The target is a DUF5339 domain-containing protein from Morganellaceae, or possibly one domain of it.

Target sequence: MKRLLLAFCLTPVLAMAENAPLNISELANDYCEITGQTLSEAYSTNKTNSELTQATIAKLKSENVDLKQLETLESDLRQNLATAIDAIRSNKSNFANEADFQKSLNDSISACKLQTELLLNKS

Starting nanobody, numbered sequentially like the target: EVQLQASGGGLVQAGGSLRLSCAASGRTFSRYPMAWFRQAPGKEREFVTAILWNGVSISYTDSVKGRFTISRDNAKNTVYLEMNSLKPEDTAVYYCATVRRRIVIVPGFDVAYDYWGQGTQVTVSS

Predicted starting complex, target first:
Amino acid sequence: MKRLLLAFCLTPVLAMAENAPLNISELANDYCEITGQTLSEAYSTNKTNSELTQATIAKLKSENVDLKQLETLESDLRQNLATAIDAIRSNKSNFANEADFQKSLNDSISACKLQTELLLNKS
Amino acid sequence: EVQLQASGGGLVQAGGSLRLSCAASGRTFSRYPMAWFRQAPGKEREFVTAILWNGVSISYTDSVKGRFTISRDNAKNTVYLEMNSLKPEDTAVYYCATVRRRIVIVPGFDVAYDYWGQGTQVTVSS
Repeated sequence: MKRLLLAFCLTPVLAMAENAPLNISELANDYCEITGQTLSEAYSTNKTNSELTQATIAKLKSENVDLKQLETLESDLRQNLATAIDAIRSNKSNFANEADFQKSLNDSISACKLQTELLLNKS
Repeated sequence: EVQLQASGGGLVQAGGSLRLSCAASGRTFSRYPMAWFRQAPGKEREFVTAILWNGVSISYTDSVKGRFTISRDNAKNTVYLEMNSLKPEDTAVYYCATVRRRIVIVPGFDVAYDYWGQGTQVTVSS
């Protein structure tokens, strides 16, 4: 029936019109700020490692952070996040105060952005 | 199997210089971050610095800024740590490390690193 074929033609056109060019800086910022917020919450809250990790993955998906473009498997990211959360909590006493932690966190976020932009620029 | 071999340590007087090397084998690390850590006697292992595969350093711990320089030679699969104006508190075993992943979320934490060298001793006398 001719009416069904017209619907399929409109669908591909709409998909093409919605595909904006990748903004490397925006993707790097989103990935690193979202994962950085997880590290901040690891320091400042009593949320479990599982709760923080699940929330982080959900937030990355809702912000359209494509892990394949980052050469990252979701399972590896889950493990890396869990390890990072445990590291912060096991070393909480090594930070003199929250300001000292925030300085270290900002350095980690900046390092994340540099790595991510370098990876995306070479793809 | 991935192997890292750190070398270039030794005994040096305060104010002196040393250049450490970390040679990687078992795979090419030209697309991965590399890091230096150190462990003084009775202390936990601490981050010194790291370098991206394009030669950009990520960070330096405050106590070594302006004195230590990280570099890499990807053709030789080797990372260097040039240490100048050495102080007795720089005395430690220096370890190189790398990852199986391209992006290190927490580059200042040793648990982020998957592969480790055996280390090289640096002793700075007063």

Every structure and binding outcome here is a prediction from a modelled interface, not a measurement.

Q: How does the starting nanobody fare with N54F, I103V and I105P?

A: It ranks far worse and is not kept. Binder I103 had nestled against target Y31, Q115, T116 and L119, while N54 and I105 only grazed the target. The mutant cannot be placed reliably. Valine may underfill the I103 site, or proline may distort CDR3.

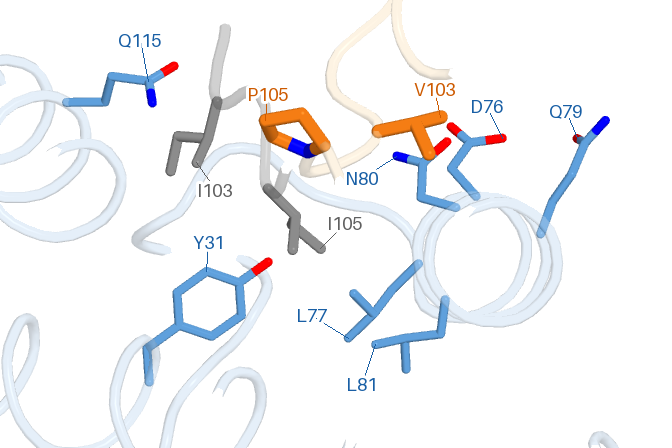
I103V and I105P overlaid on the earlier pose near target Y31, N80 and Q115, with old side chains gray, new ones orange and target residues blue. In every panel, a dashed line is a polar contact in that particular model; the text counts only contacts that most of the models share.

Q: What happens with L52M, W53L, N54W and V104H?

A: Predicted binding is greatly reduced, so the starting sequence stays. In CDR2, L52 and W53 had covered target Q115, L118 and L119, and the backbone of V104 hydrogen-bonded to Q115. With no trustworthy pose for the mutant, the cause is unclear.

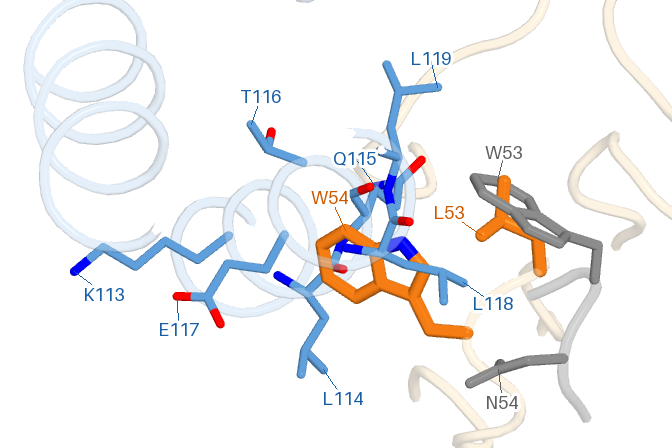
W53L and N54W overlaid on the earlier pose beside target Q115, L118 and L119.

Q: What do P33T, L52F, W53P and I105L do together?

A: They give a far better predicted binder, which becomes the working design. Binder F52 lies against target A111, L114 and Q115, and L105 settles against T35, N80 and L81, where isoleucine made only glancing contact. The smaller P53 still reaches L118, and T33 brushes Q115 as proline did. Binder I58 and V106 give up some contacts. A broad ring against the helix and a leucine branching farther from the backbone may fit better, though neither is tested alone.

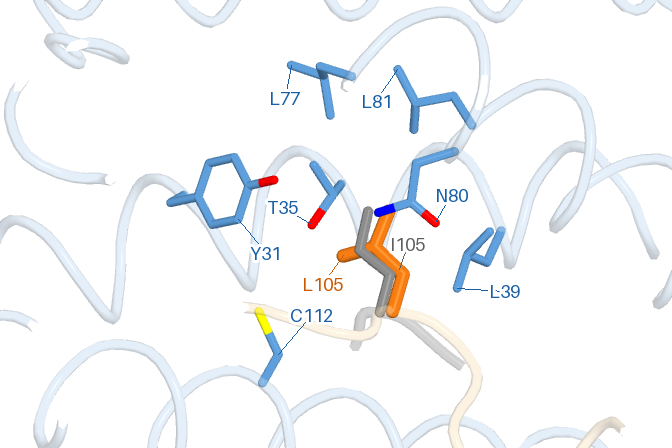
I105L beside target T35, N80 and L81.

Q: How does the working design respond to I103Y and F109Y?

A: The mutant ranks far worse and is dropped. Binder I103 had sat among target Y31, L70, Q115, T116 and L119, and F109 against A87 and N91. No dependable pose emerges. Tyrosine may be too bulky at 103, and both replacements bring a hydroxyl to partly nonpolar surroundings.

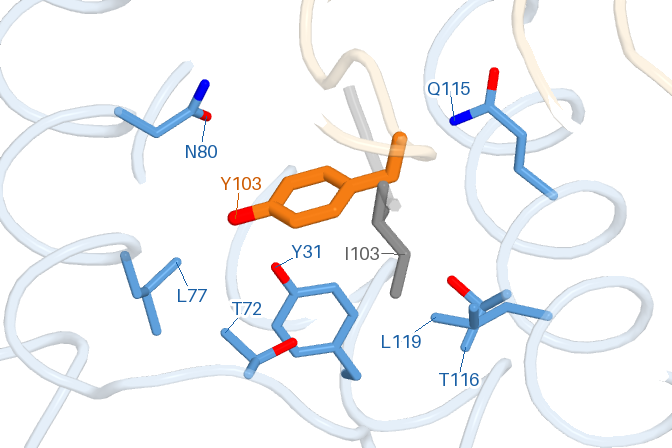
I103Y near target Y31, Q115, T116 and L119.

Q: What follows from R101N, R102H, I103S and V106I?

A: By the model, binding is much less likely, and the mutant is discarded. Binder R101 and R102 lose their salt bridges to target D76 and E71, and S103 only skims the surface that isoleucine filled. The pose shifts, with H102 making a backbone hydrogen bond to target Y31 and I106 meeting target L105. These gains apparently cannot offset the lost charge pairing and nonpolar bulk.

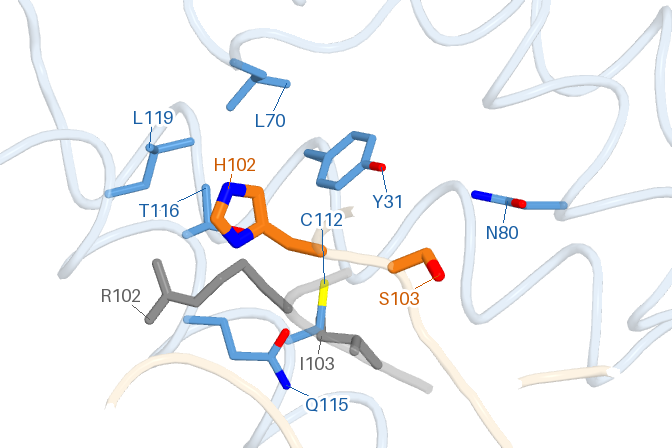
R102H and I103S near target Y31, Q115 and L119, with the old binder laid onto the new pose.

Q: How do R31M and R101K compare with the working design?

A: They rank far worse and are left behind. Binder R31 had formed a salt bridge with target E71, whereas neutral M31 just brushes L119. K101 still touches target D76, but without arginine's salt bridge or its contact with N80, and the pose moves. Losing both charge pairs is a plausible cause.

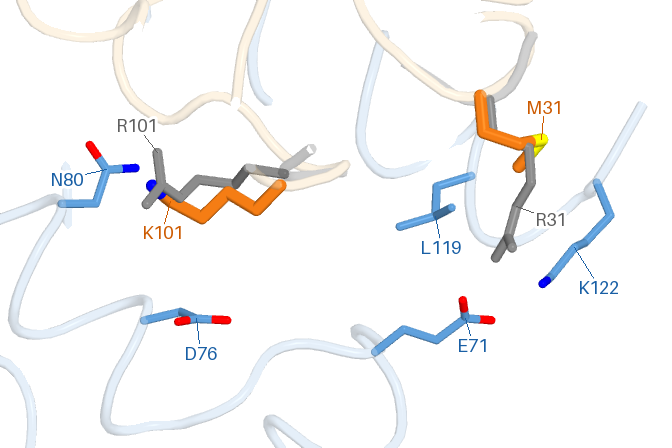
R31M and R101K near target E71, D76 and N80.

Q: What if R101K is paired with R31Q?

A: This is also a far poorer predicted binder, and is not adopted. Binder Q31 makes no salt bridge to target E71, and K101 hardly reaches D76 or N80. In the shifted pose, binder F52 leaves target L114 and N54 leaves L118. Arginine's longer reach and broad charged tip may matter at 101, but position 31 changes in both lysine mutants.

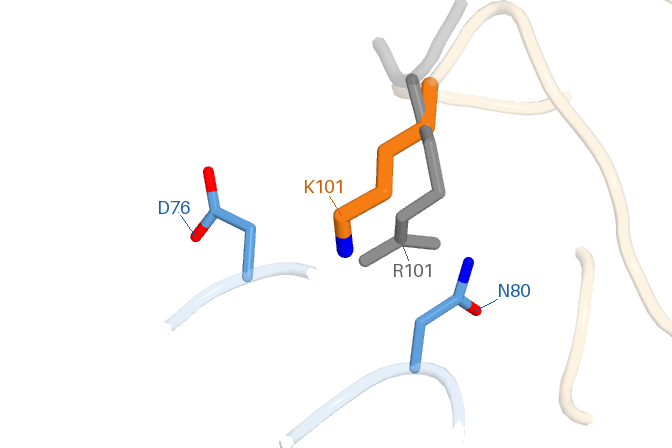
R101K beside target D76 and N80.

Q: What is the effect of I103Y with L105F?

A: Predicted binding falls sharply, and the working design stands. Binder I103 and L105 had fitted against the patches around target Y31 and L81, and the mutant finds no convincing pose. Aromatic rings may crowd sites suited to branched aliphatic side chains.

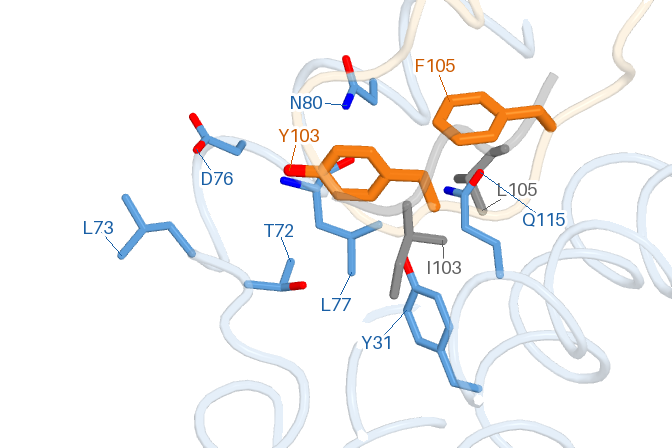
I103Y and L105F near target Y31, L77 and N80.

Q: Where do R102K, I103L, L105N and V106Q leave the design?

A: The mutant ranks far worse and is set aside. Binder R102 had paired with target E71, while L105 and V106 touched L81 and A84. The new pose is too uncertain to read. Polar amides in those nonpolar spots could be costly, though the milder replacements at 102 and 103 may contribute.

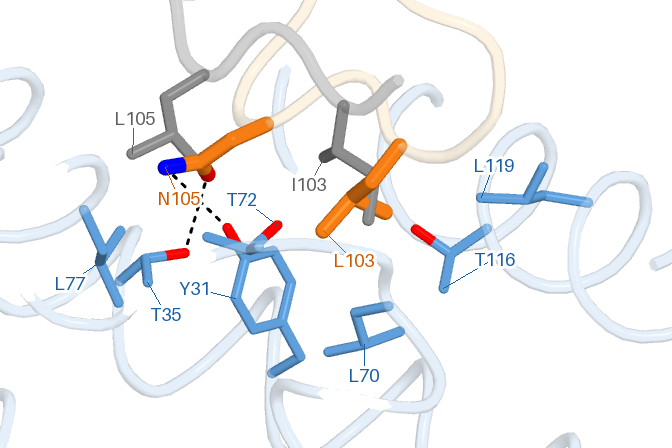
I103L and L105N near target Y31, T35 and L119.

Q: How does a mutant with R31K, R101Y and L105Y do?

A: It is much less likely to bind, by the model, and is not kept. Binder K31 and Y101 rest on target L118 and L119 instead of forming salt bridges with E71 and D76. Y105 loses leucine's close fit against T35, N80 and L81. The displaced binder gains a hydrogen bond from T33 to target Q115, evidently too little compensation.

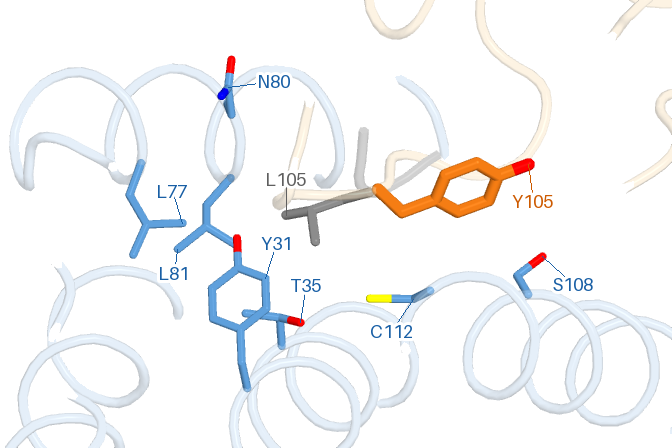
L105Y near target T35, N80 and L81.

Q: What comes of R31L, I58W and R102F?

A: Predicted binding is greatly reduced, so none is retained. Both binder arginines had formed salt bridges with target E71, while I58 only grazed A111. No reliable complex is modelled. Swapping an acidic residue's partners for hydrophobic side chains is a likely liability, and tryptophan's bulk may be another.

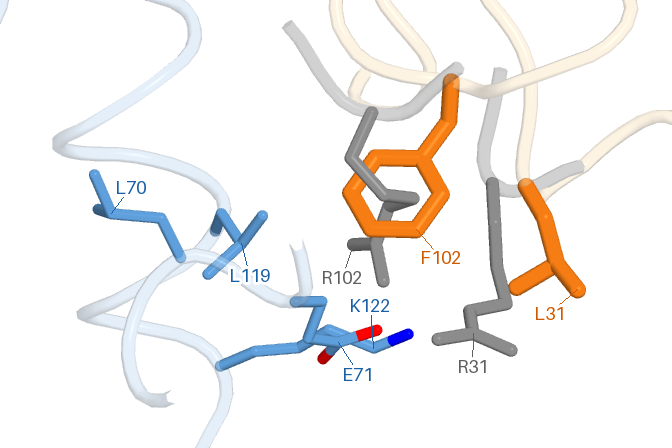
R31L and R102F overlaid on the earlier pose near target E71 and L119.

Q: How do R102G and V111P affect the ranking?

A: The mutant ranks far worse and is dropped. Binder R102 had touched target L119 as well as pairing with E71, and V111 leaned on T83. The model cannot settle on a pose. Glycine removes the side chain entirely, and both replacements could alter the shape of CDR3.

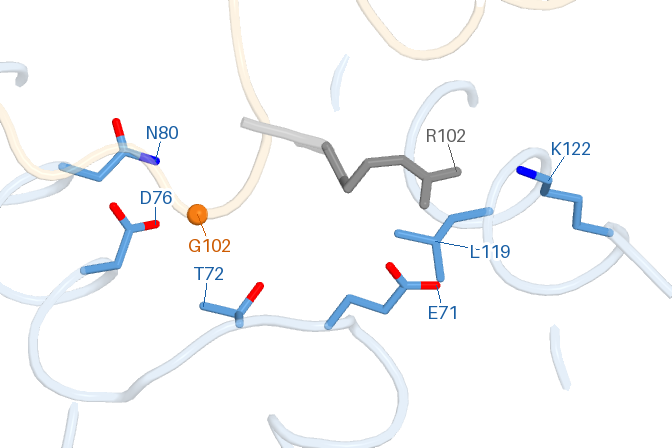
R102G overlaid on the earlier pose near target E71 and L119.

Q: What about R101N, V104H and L105Y?

A: The result is a far poorer predicted binder, leaving the working design in place. Binder R101 had paired with target D76, the V104 backbone bonded to Q115, and L105 lay against L81. There is no credible new pose, but lost charge and added bulk are reasonable suspects.

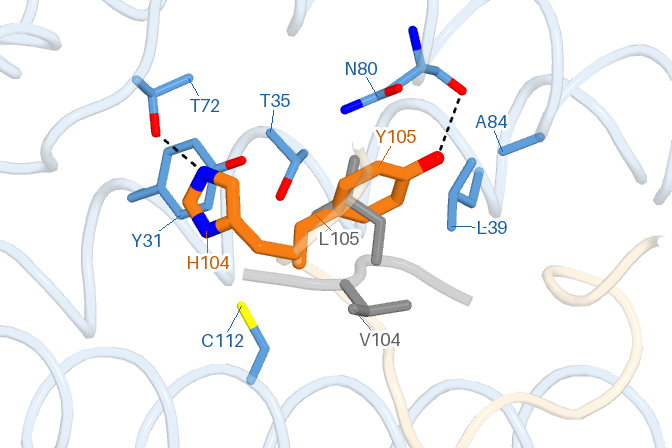
V104H and L105Y near target Y31, T35 and N80.

Q: What results from N54Y, R101H, V104I and V106L?

A: They rank far worse and are not carried forward. The binder takes a different pose, with Y54 spread over target Q115, L118, L119 and K122, I104 against T35, and L106 against L39 and A84. However, the salt bridge from 101 to target D76 and the backbone bond from 104 to Q115 are gone. Extra packing does not appear to replace them.

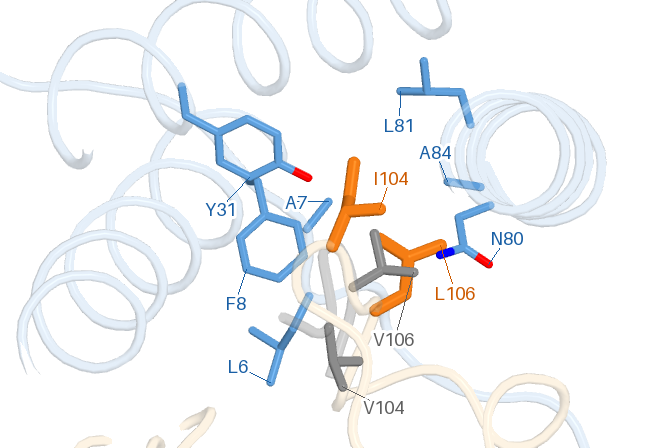
V104I and V106L near target Y31, L81 and A84.

Q: How do N54D, S59F and V104T fare?

A: Predicted binding is reduced, though less drastically, and the mutant is discarded. Binder D54 lets go of target L118, and T104 no longer bonds to Q115. F59 finds target L4 and L5 in a shifted pose, where the unchanged R101 loses its salt bridge to D76. The new hydrophobic contact may come at the expense of the established ones.

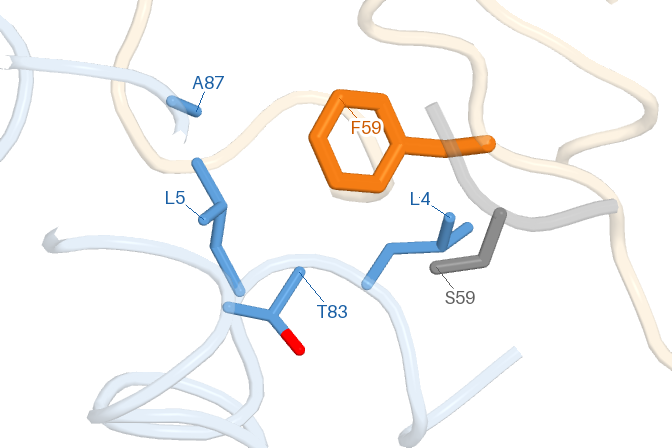
S59F near target L4 and L5, with the old binder laid onto the new pose.

Q: What do S57G and V99S do?

A: The mutant ranks better and becomes the working design. Neither binder position had a lasting target contact, and now G57 merely brushes target L114, so their own contacts do not explain the gain. Elsewhere, binder T33 hydrogen-bonds to target Q115, R100 forms a salt bridge with D76, and P107 meets S108. The smaller residues may let the loops settle more favorably.

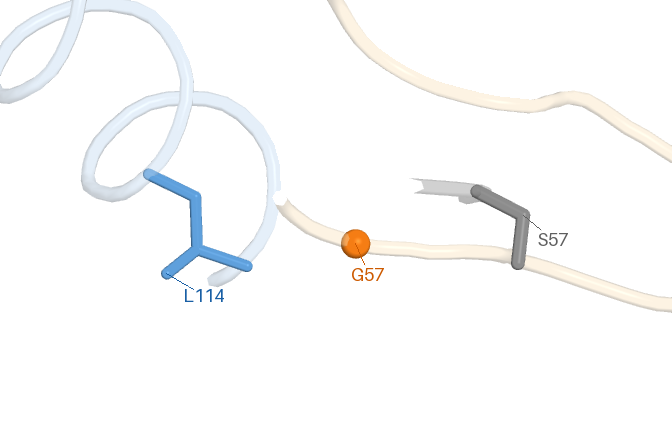
S57G beside target L114.

Q: How does this working design take T33G, V56I, R101L and F109Y?

A: By the model it becomes far less likely to bind, so the replacements are dropped. Binder G33 loses the hydrogen bond to target Q115, and L101 touches D76 and N80 but cannot form a salt bridge. I56 loses target L114, while Y109 keeps A87 and N91 but loses I88 and F95. The pose shifts, and gains such as a salt bridge from binder R31 to target E71 seem insufficient.

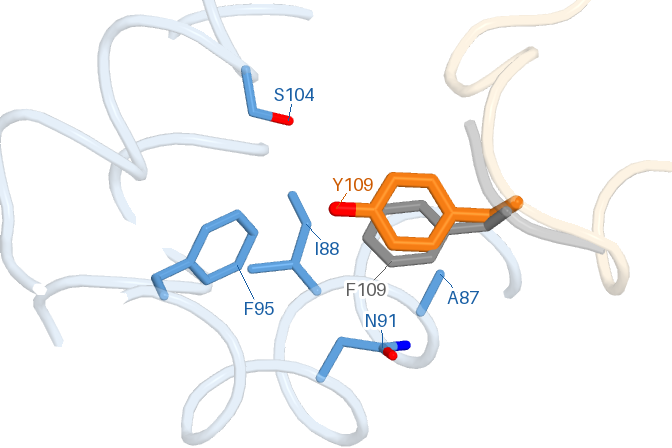
F109Y near target A87, N91 and F95.

Q: What is the outcome of I58T, G108L and A112G?

A: Predicted binding is improved, and this becomes the working design. Where glycine made no lasting contact, binder L108 lies against target D107, S108 and A111 and makes a backbone hydrogen bond to S108. T58 only skims target L114, and G112 stays clear of the target. Binder R31 regains its salt bridge to target E71, and R31 and P53 reach L119, though V56, I103 and V106 lose some packing. Leucine filling unused space is the most direct explanation, but it is not isolated.

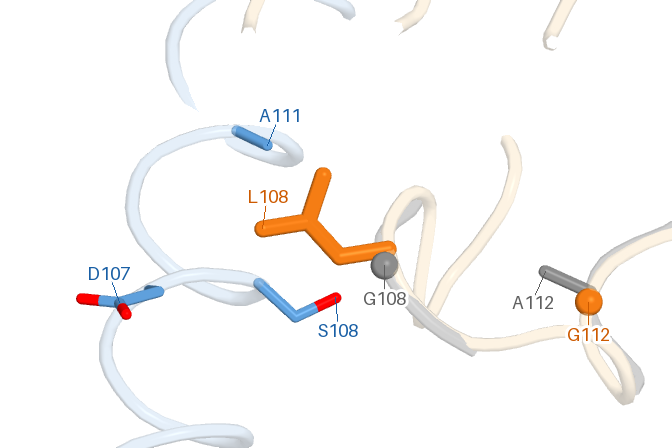
G108L and A112G near target D107, S108 and A111, with the old binder laid onto the new pose.

The best design carries P33T, L52F, W53P, S57G, I58T, V99S, I105L, G108L and A112G. It ranks far better than the start, with a confidently predicted interface.

Its sequence is: EVQLQASGGGLVQAGGSLRLSCAASGRTFSRYTMAWFRQAPGKEREFVTAIFPNGVGTSYTDSVKGRFTISRDNAKNTVYLEMNSLKPEDTAVYYCATSRRRIVLVPLFDVGYDYWGQGTQVTVSS

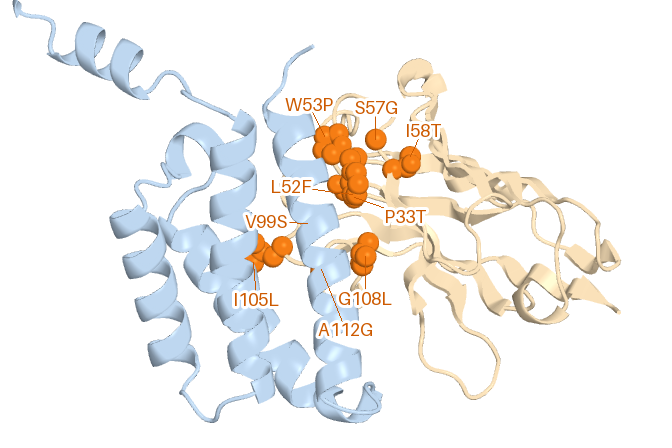
The whole final complex, with the target pale blue, the binder pale orange and side chains that differ from the start as orange spheres.

The predictions favor a binder that lays nonpolar side chains along this target's helices and meets its acidic residues with arginine. CDR3 carries most of the interface: binder I103 against target Y31, L70 and L119, L105 against Y31, T35, N80 and L81, P107 and L108 around S108 and A111, and F109 against F95, F101 and L105. From CDR2, F52 and P53 cover the face running from target A111 to L119. Binder R31 and R102 pair with target E71, R101 pairs with D76, and both T33 and the V104 backbone hydrogen-bond to Q115.

The predictions disfavor replacing those arginines, even with lysine, changing I103 or V104, putting aromatic or polar residues at 105, or using tyrosine at 109. Since every mutant combines replacements, these are patterns rather than verdicts on single residues. The favored mutants keep the arginines and I103 while refining the fit around them, and new contacts that come with a displaced pose do not improve predicted binding.